The target is an ABM domain-containing protein.

Target sequence: MAFYSWIFNRLLYSWSIMMEIRIVASVQAKPEFINDVAAAVRQVVAPSRQEAGNLQYELHEELNKTGSFVFFERWKSQEAINEHEQTAHFRALVAQLEGKIDGMDIKLLQTIA

Starting minibinder: SEEDKGLSKEEREKKLDKKLFLQVLKMLLEILEGMEEHGVVSKEKAKAIKKLFLDQFEENKDASREKLMEVQKKQIELLASEAIESMKKNQ

In silico complex, binder last:
Amino acid sequence: MAFYSWIFNRLLYSWSIMMEIRIVASVQAKPEFINDVAAAVRQVVAPSRQEAGNLQYELHEELNKTGSFVFFERWKSQEAINEHEQTAHFRALVAQLEGKIDGMDIKLLQTIA
Amino acid sequence: SEEDKGLSKEEREKKLDKKLFLQVLKMLLEILEGMEEHGVVSKEKAKAIKKLFLDQFEENKDASREKLMEVQKKQIELLASEAIESMKKNQ
């Protein structure tokens, strides 16, 4: 019995490696830093799209909510996301946002329908 | 890396796809080996499945990402089916 659980857990892990991951990330700029945050979030897009593990990287402004920016991302794997977080362009974004935002929300998603 | 110097984005994407495909293949072969050792599959069946997976890797290593994922989904389904059949026989 325990060995069958090992088989299925390992198969599930193998499946998860293959599955692309979608990210929805929201950033709310503080009012006094909207232009700074807008510039920072715009600058990360092109280099992120050049990463081999990136399938999609889009930046949006939320309608009717000033200073609200939303990323839609698709990544080939969790490892691709981990590598993204180690890039100079990602680390620069984090540094540029420090002290300038009221909040950030990040959702990692798998498509079910 | 130095191997990535001079590679186009498309070439780097294909290299990554192949690396992920190989990573999953190695894990599936480890699972298969354990299944044989614990009697979940016979030695004869384990050998046949291993040959199938290795042949599929060689045939598909340069295929599109979509094709690679399709192949690997079927490989995972095959091992799951063998485990389920073994559980039914032991109930």
């Amino acid at each position: 019995m325990a060995f069958y659980s090992w088989i299925f857990n390992r198969l599930l892990y193998s499946w998860s490696i293959m599955m692309e991951i979608r990210i929805v990330a929201s950033v709310q700029a503080k009012p006094e830093f909207i232009n700074d945050v807008a510039a920072a979030v715009r600058q990360v897009v092109a280099p992120s799209r050049q990463e081999a593990g990136n399938l999609q990287y889009e930046l949006h402004e939320e309608l009717n909510k000033t200073g609200s920016f939303v990323f839609f991302e698709r990544w080939k794997s969790q490892e691709a996301i981990n590598e993204h977080e180690q890039t100079a362009h990602f680390r620069a974004l984090v540094a540029q946002l420090e002290g300038k935002i009221d909040g950030m929300d990040i959702k990692l998603l798998q498509t079910i329908a | 890396s130095e191997e990535d110097k001079g590679l186009s984005k498309e070439e780097r994407e294909k290299k990554l796809d192949k690396k992920l495909f190989l990573q999953v293949l190695k894990m599936l072969l480890e699972i298969l080996e354990g299944m044989e050792e614990h009697g979940v599959v016979s030695k004869e069946k384990a050998k046949a499945i291993k040959k199938l997976f290795l042949d599929q890797f060689e045939e598909n290593k340069d295929a599109s990402r979509e094709k690679l994922m399709e192949v690997q989904k079927k490989q995972i389904e095959l091992l799951a089916s063998e485990a389920i059949e073994s559980m039914k026989k032991n109930q």

Every structure and outcome here is a computed prediction, not a laboratory measurement.

## Mutant 1: G34A

The swap G34A, in the binder's first helix, leaves the prediction about level. G34 only grazes target F3, whereas alanine's methyl group rests against both F3 and W6. There seems to be room for a small side chain beside these rings, but filling it brings no clear benefit. The starting design is kept.

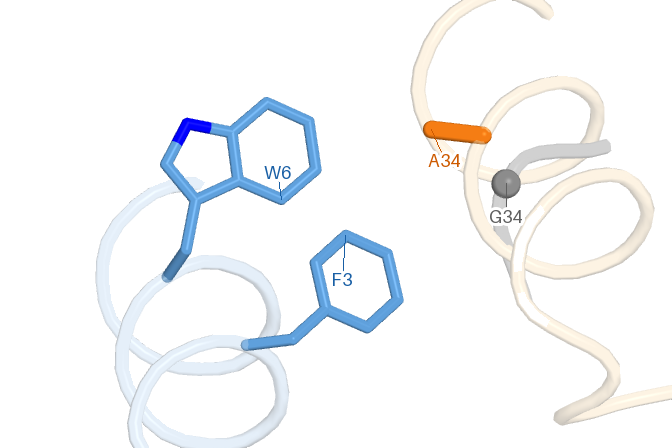
G34A beside target F3 and W6, with the old side chain in gray, the new one in orange and target residues in blue. In every panel, a dashed line is a polar contact in that particular model; the discussion ignores those that don't recur across predictions.

## Mutant 2: S86V

In the third helix, S86V is predicted to be harmless but no help. Valine lacks the hydroxyl through which serine hydrogen-bonds to target Y4, and it hardly reaches the ring. Binder A83 picks up contact with Y4, while some packing elsewhere is lost. That hydrogen bond appears dispensable, and the swap is not kept.

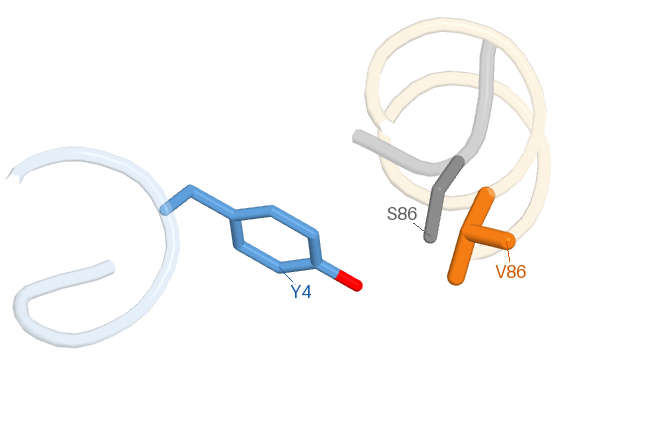
S86V with target Y4.

## Mutant 3: M27I

M27I, in the first helix, comes out even with the starting design. Methionine lies across target Y13, S14 and I17. The shorter, branched isoleucine keeps Y13 and S14 but loses I17, and binder I76 loses touch with target S14. Methionine's longer reach apparently adds little, and the design stays unchanged.

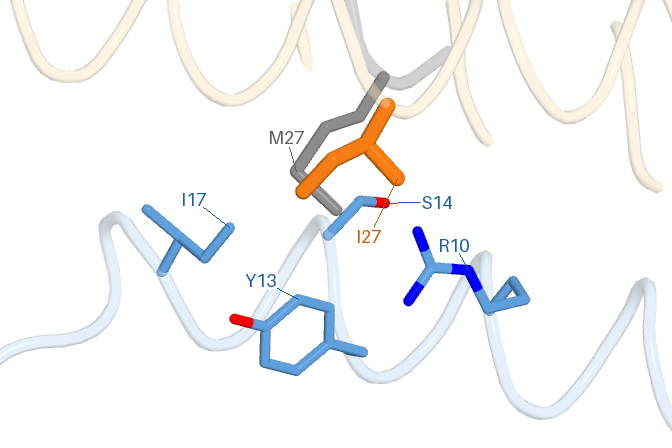
M27I among target R10, Y13, S14 and I17.

## Mutant 4: A80L

The calculation is indifferent to A80L in the binder's third helix. Alanine only brushes target F8 and L11, and leucine settles against both. A larger hydrophobic side chain is a natural match for this greasy surface, so the contacts do not explain the lack of a gain. Alanine stays.

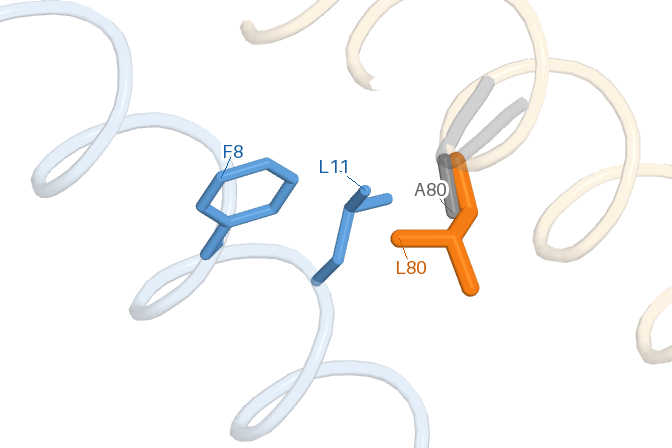
A80L next to target F8 and L11.

## Mutant 5: K73V

Predicted affinity holds steady with K73V, also in the third helix. Lysine and valine each lean on target W15. This suggests that the tryptophan ring is content with a hydrocarbon neighbor and does not need the positive charge. The swap is set aside.

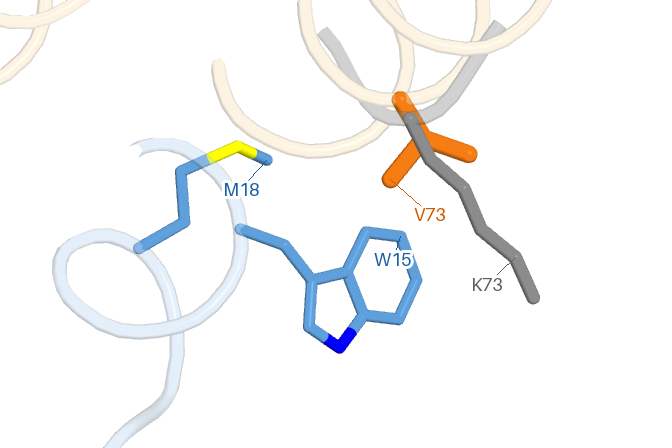
K73V with target W15 and M18.

## Mutant 6: R12F

R12F, early in the first helix, comes out behind in the prediction. Arginine donates a hydrogen bond to the backbone of target Q50. Phenylalanine cannot do so and sits against target A52 instead. A small nonpolar contact is probably poor compensation for that polar link, and R12 is retained.

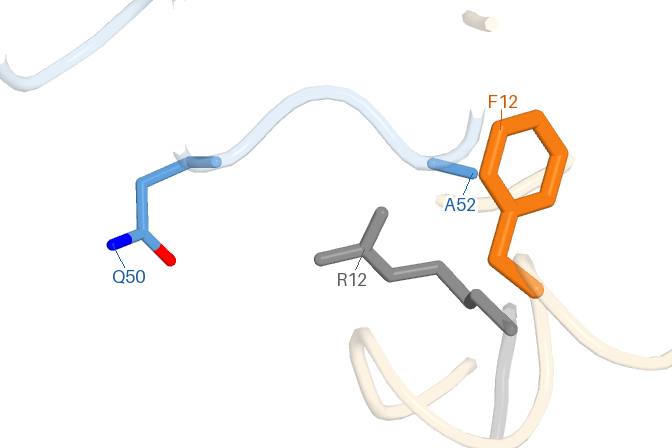
R12F near target Q50 and A52.

## Mutant 7: M87E

Near the end of the third helix, M87E is computed to be neutral. Methionine touches target Y4 and F8, while glutamate keeps only Y4. Binder S86 also gains a backbone hydrogen bond to Y4. Either these changes offset each other or the F8 contact matters little. The starting design remains the best design so far.

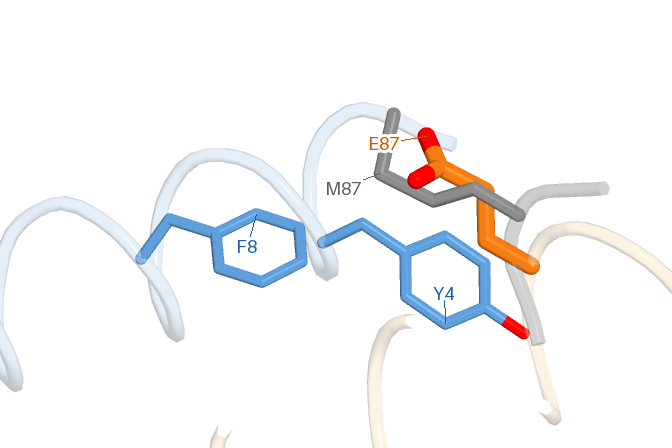
M87E beside target Y4 and F8.

## Mutant 8: Q23L/V40R

The pair Q23L/V40R is predicted to be harmful and is dropped. In the first helix, leucine makes firmer contact with target I17 than glutamine does. In a binder loop, V40 nestles among target F3, Y4 and I7, and arginine there loses I7. Placing a charge on this hydrophobic patch is a plausible cause, though neither swap is tested alone.

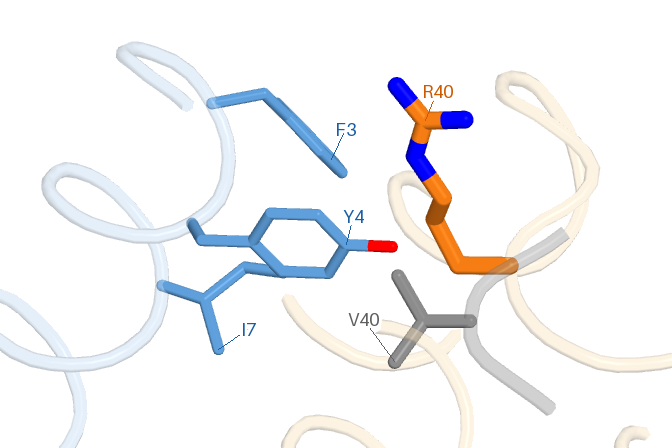
V40R with target F3, Y4 and I7.

## Mutant 9: M27E

With M27E, predicted affinity rises. Glutamate stays against target Y13, gives up methionine's contacts with S14 and I17, and forms a salt bridge with target R10. Further along the helix, binder L20 now meets target M18. Both the charge pairing and the altered packing may contribute, but the contacts do not establish either as the cause. This mutant becomes the best design so far.

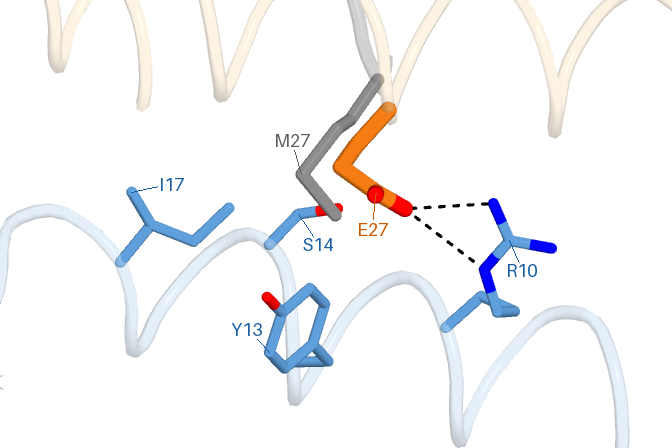
M27E among target R10, Y13, S14 and I17.

## Mutant 10: K19R/V24I

K19R/V24I, both in the first helix, is disfavored by the calculation. The salt bridge from position 19 moves from target E79 to E83, and isoleucine touches target I17 and M18 just as valine does. Nearby, binder L20 loses M18, and binder R65 loses its hydrogen bonds to the backbone of target M18 and K76. Extra bulk at position 24 may disturb these neighbors, although the pairing leaves the cause open. Neither swap is kept.

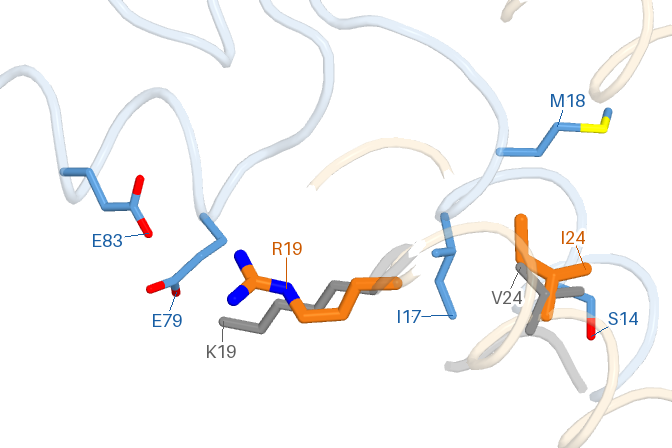
V24I and K19R with target S14, I17, M18, E79 and E83.

## Mutant 11: L16F/S86D

L16F/S86D comes out ahead in the prediction. In the first helix, leucine reaches only target A52, whereas phenylalanine spreads over A52, G53, K76 and A80. Aspartate at position 86 keeps serine's hydrogen bond and packing with target Y4, though binder V40 loses that residue. The broad ring spanning loop and helix residues is the likelier source of the gain, but its effect is not isolated. Both swaps join M27E in the best design so far.

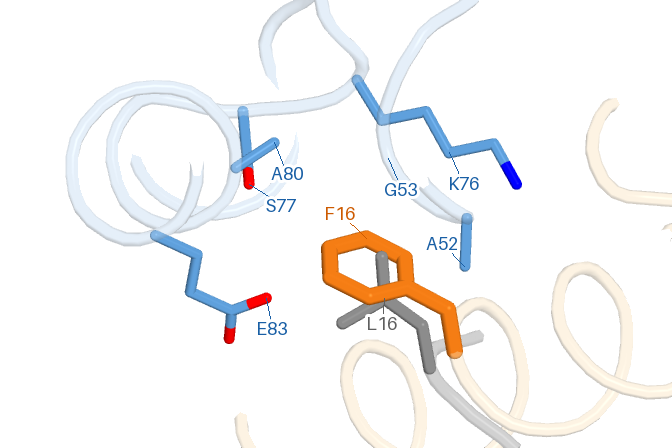
L16F among target A52, G53, K76, S77, A80 and E83.

## Mutant 12: E27R/L79F

E27R/L79F makes no clear difference to the prediction and is not adopted. Arginine keeps target Y13 but loses the salt bridge to R10. In the third helix, phenylalanine lies against target L11 as leucine does. Binder L20 and Q23 gain contacts with target E79, while some packing on target I17 and F8 disappears. Gains may mask losses here, but the tolerated charge reversal argues that the E27 salt bridge is not essential.

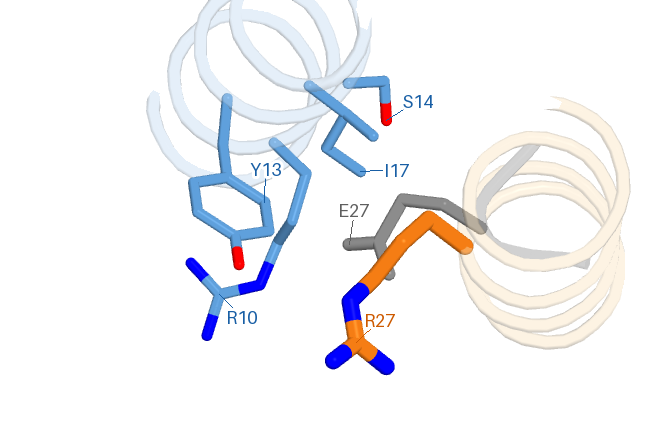
E27R with target R10, Y13, S14 and I17.

## Mutant 13: K19G

K19G is predicted to be harmless. Lysine forms salt bridges with target E79 and E83 in the best design so far, and glycine makes no lasting contact at all. Surface salt bridges often contribute little because water competes for the charges, which may be the case here. With nothing gained, K19 stays.

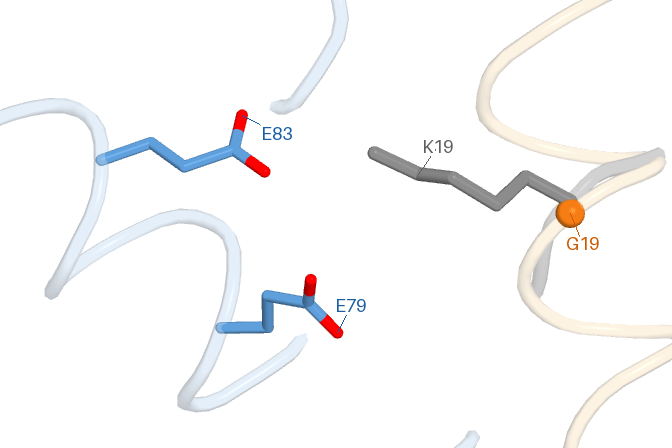
K19G near target E79 and E83.

## Mutant 14: L20D

L20D, in the first helix, is computed to be favorable. Leucine rests against target I17 and S77, while aspartate hydrogen-bonds to S77 and touches M18. Binder F16 also extends to target E79 and E83, and binder F21 meets M18 as Q72 leaves it. A short hydrogen-bond acceptor plausibly suits the serine hydroxyl and lets the neighboring rings settle in. The swap is carried forward.

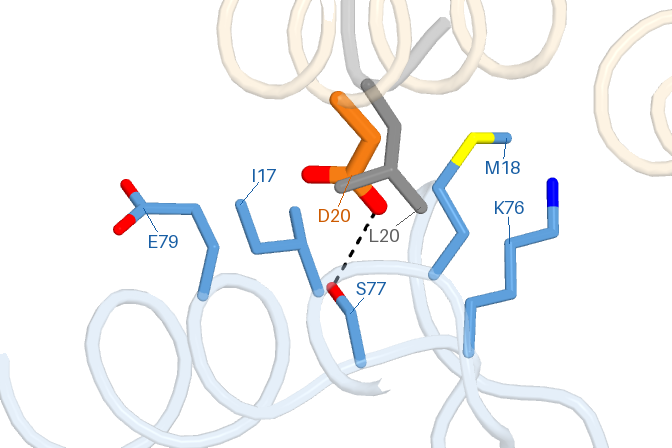
L20D among target I17, M18, K76, S77 and E79.

## Mutant 15: K9H/R65Y

Predicted affinity falls sharply with K9H/R65Y. In the first helix, histidine preserves lysine's hydrogen bond to the backbone of target R49. In the third, R65 lies along target M18 and K76 and hydrogen-bonds to the backbone of each, but tyrosine keeps only the bond to M18. Binder E13, F16 and D20 lose contacts too. A rigid ring probably cannot replace arginine's reach and multiple donors, though K9H may share the blame. The pair is discarded.

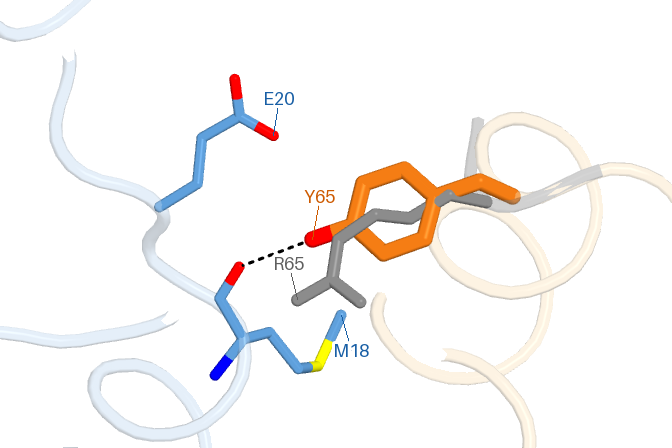
R65Y near target M18 and E20, with the old binder laid onto the new pose.

## Mutant 16: D20H/R65N

D20H/R65N comes out far behind in the prediction. Histidine trades aspartate's contacts with target S77 and M18 for a hydrogen bond to the I17 backbone. Asparagine still touches target K76 but loses M18 and arginine's backbone hydrogen bonds. Binder F16 and F21 give up contacts, while M69 and I76 gain some. Either swap could be responsible, since each removes polar links to the same target region. D20 and R65 remain.

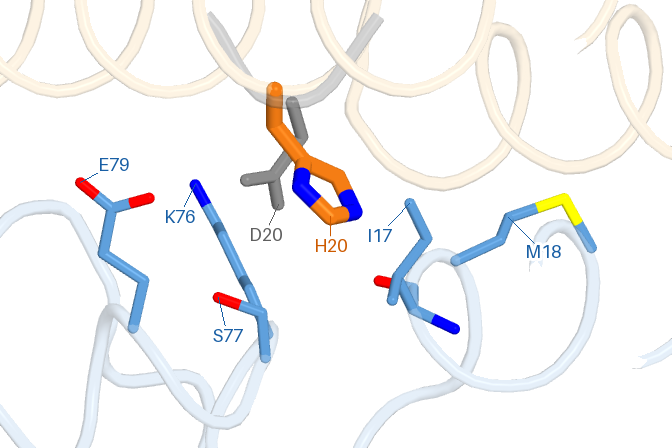
D20H among target I17, M18, K76, S77 and E79.

## Mutant 17: K19R/L28V

The calculation neither favors nor disfavors K19R/L28V, and this first-helix pair is not kept. Arginine holds the salt bridge to target E83 but loses E79. L28 only skims target L11 and S14, and valine skims S14 alone. That K19R is tolerated here points toward V24I as the problem in mutant 10, although the surrounding design differs.

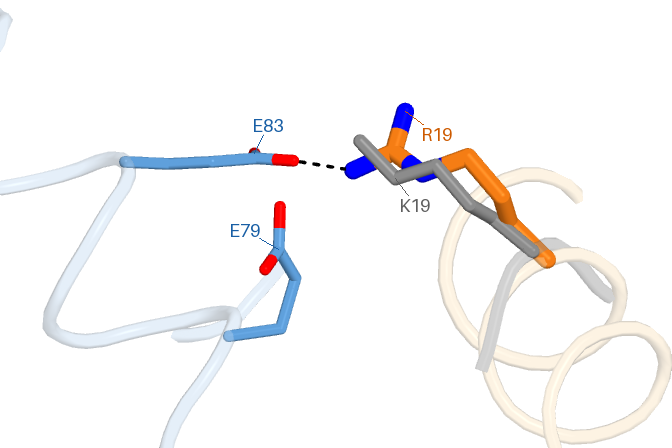
K19R with target E79 and E83.

## Mutant 18: M87K

M87K leaves predicted affinity about where it is. Lysine keeps target Y4 and loses F8, as glutamate does in mutant 7, and binder Q72 gains contact with target M18. Since either charge is tolerated, position 87 seems to be an undemanding edge of the interface. Methionine is retained.

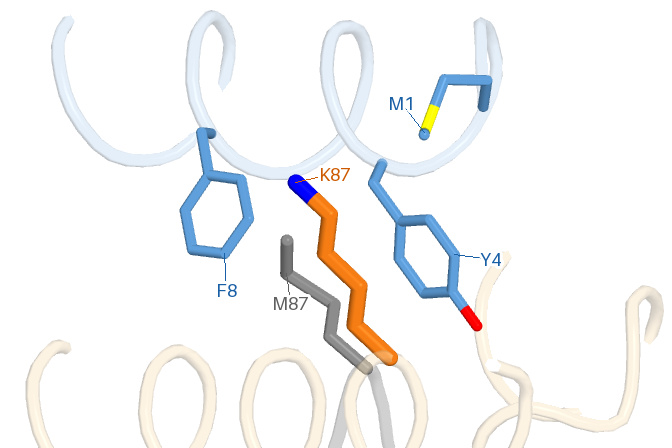
M87K beside target M1, Y4 and F8.

## Mutant 19: Q72T

Q72T, in the third helix, is computed to be neutral and is not adopted. Glutamine hydrogen-bonds to the backbone of target S14 and W15, while the shorter threonine simply rests against W15. Binder K19 adds packing with target E79, and F21 loses target M18. These hydrogen bonds appear replaceable, so a link to the backbone does not by itself mark a key residue.

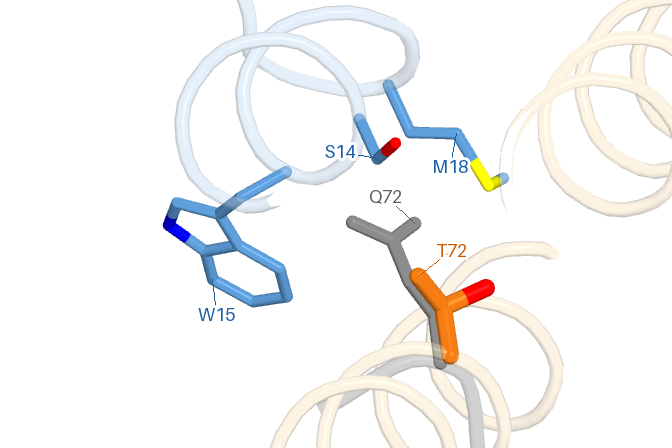
Q72T with target S14, W15 and M18.

## The final design and what the target wants

The best design overall is mutant 14, which carries L16F/L20D/M27E/S86D. It comes out far ahead of the starting design in the prediction, and its interface is modelled with confidence.

Final sequence: SEEDKGLSKEEREKKFDKKDFLQVLKELLEILEGMEEHGVVSKEKAKAIKKLFLDQFEENKDASREKLMEVQKKQIELLASEAIEDMKKNQ

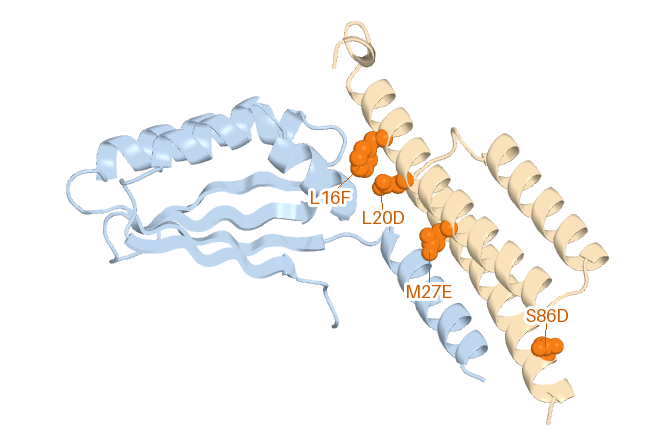
The final complex, with the target in pale blue, the binder in pale orange and side chains that differ from the start as orange spheres.

The predictions respond most strongly around target M18, K76 and S77 and the nearby A52 loop. There they favor a short hydrogen-bond acceptor, aspartate, at binder position 20, and arginine at 12 to reach the backbone of target Q50. Paired swaps also point, less directly, to an aromatic ring at 16, a compact valine at 24 and especially arginine at 65, which is replaced in both of the large setbacks.

Along the target helix from F3 to I17, the modelled interface rests largely on hydrophobic binder residues, including I31, M35, V40, I76, L79 and A83. Glutamate is favored over methionine at 27, facing target R10, although its salt bridge appears dispensable. D86 is carried along with F16 and has no demonstrated benefit of its own.

Binder positions 19, 34, 72, 73, 80, 86 and 87 tolerate the single swaps tried, and extra hydrophobic contact at 34 or 80 brings no predicted gain. The calculation argues against giving up the hydrogen bonds at 12, 20 and 65 and, more tentatively, against added bulk at 24 or a long charged side chain at 40.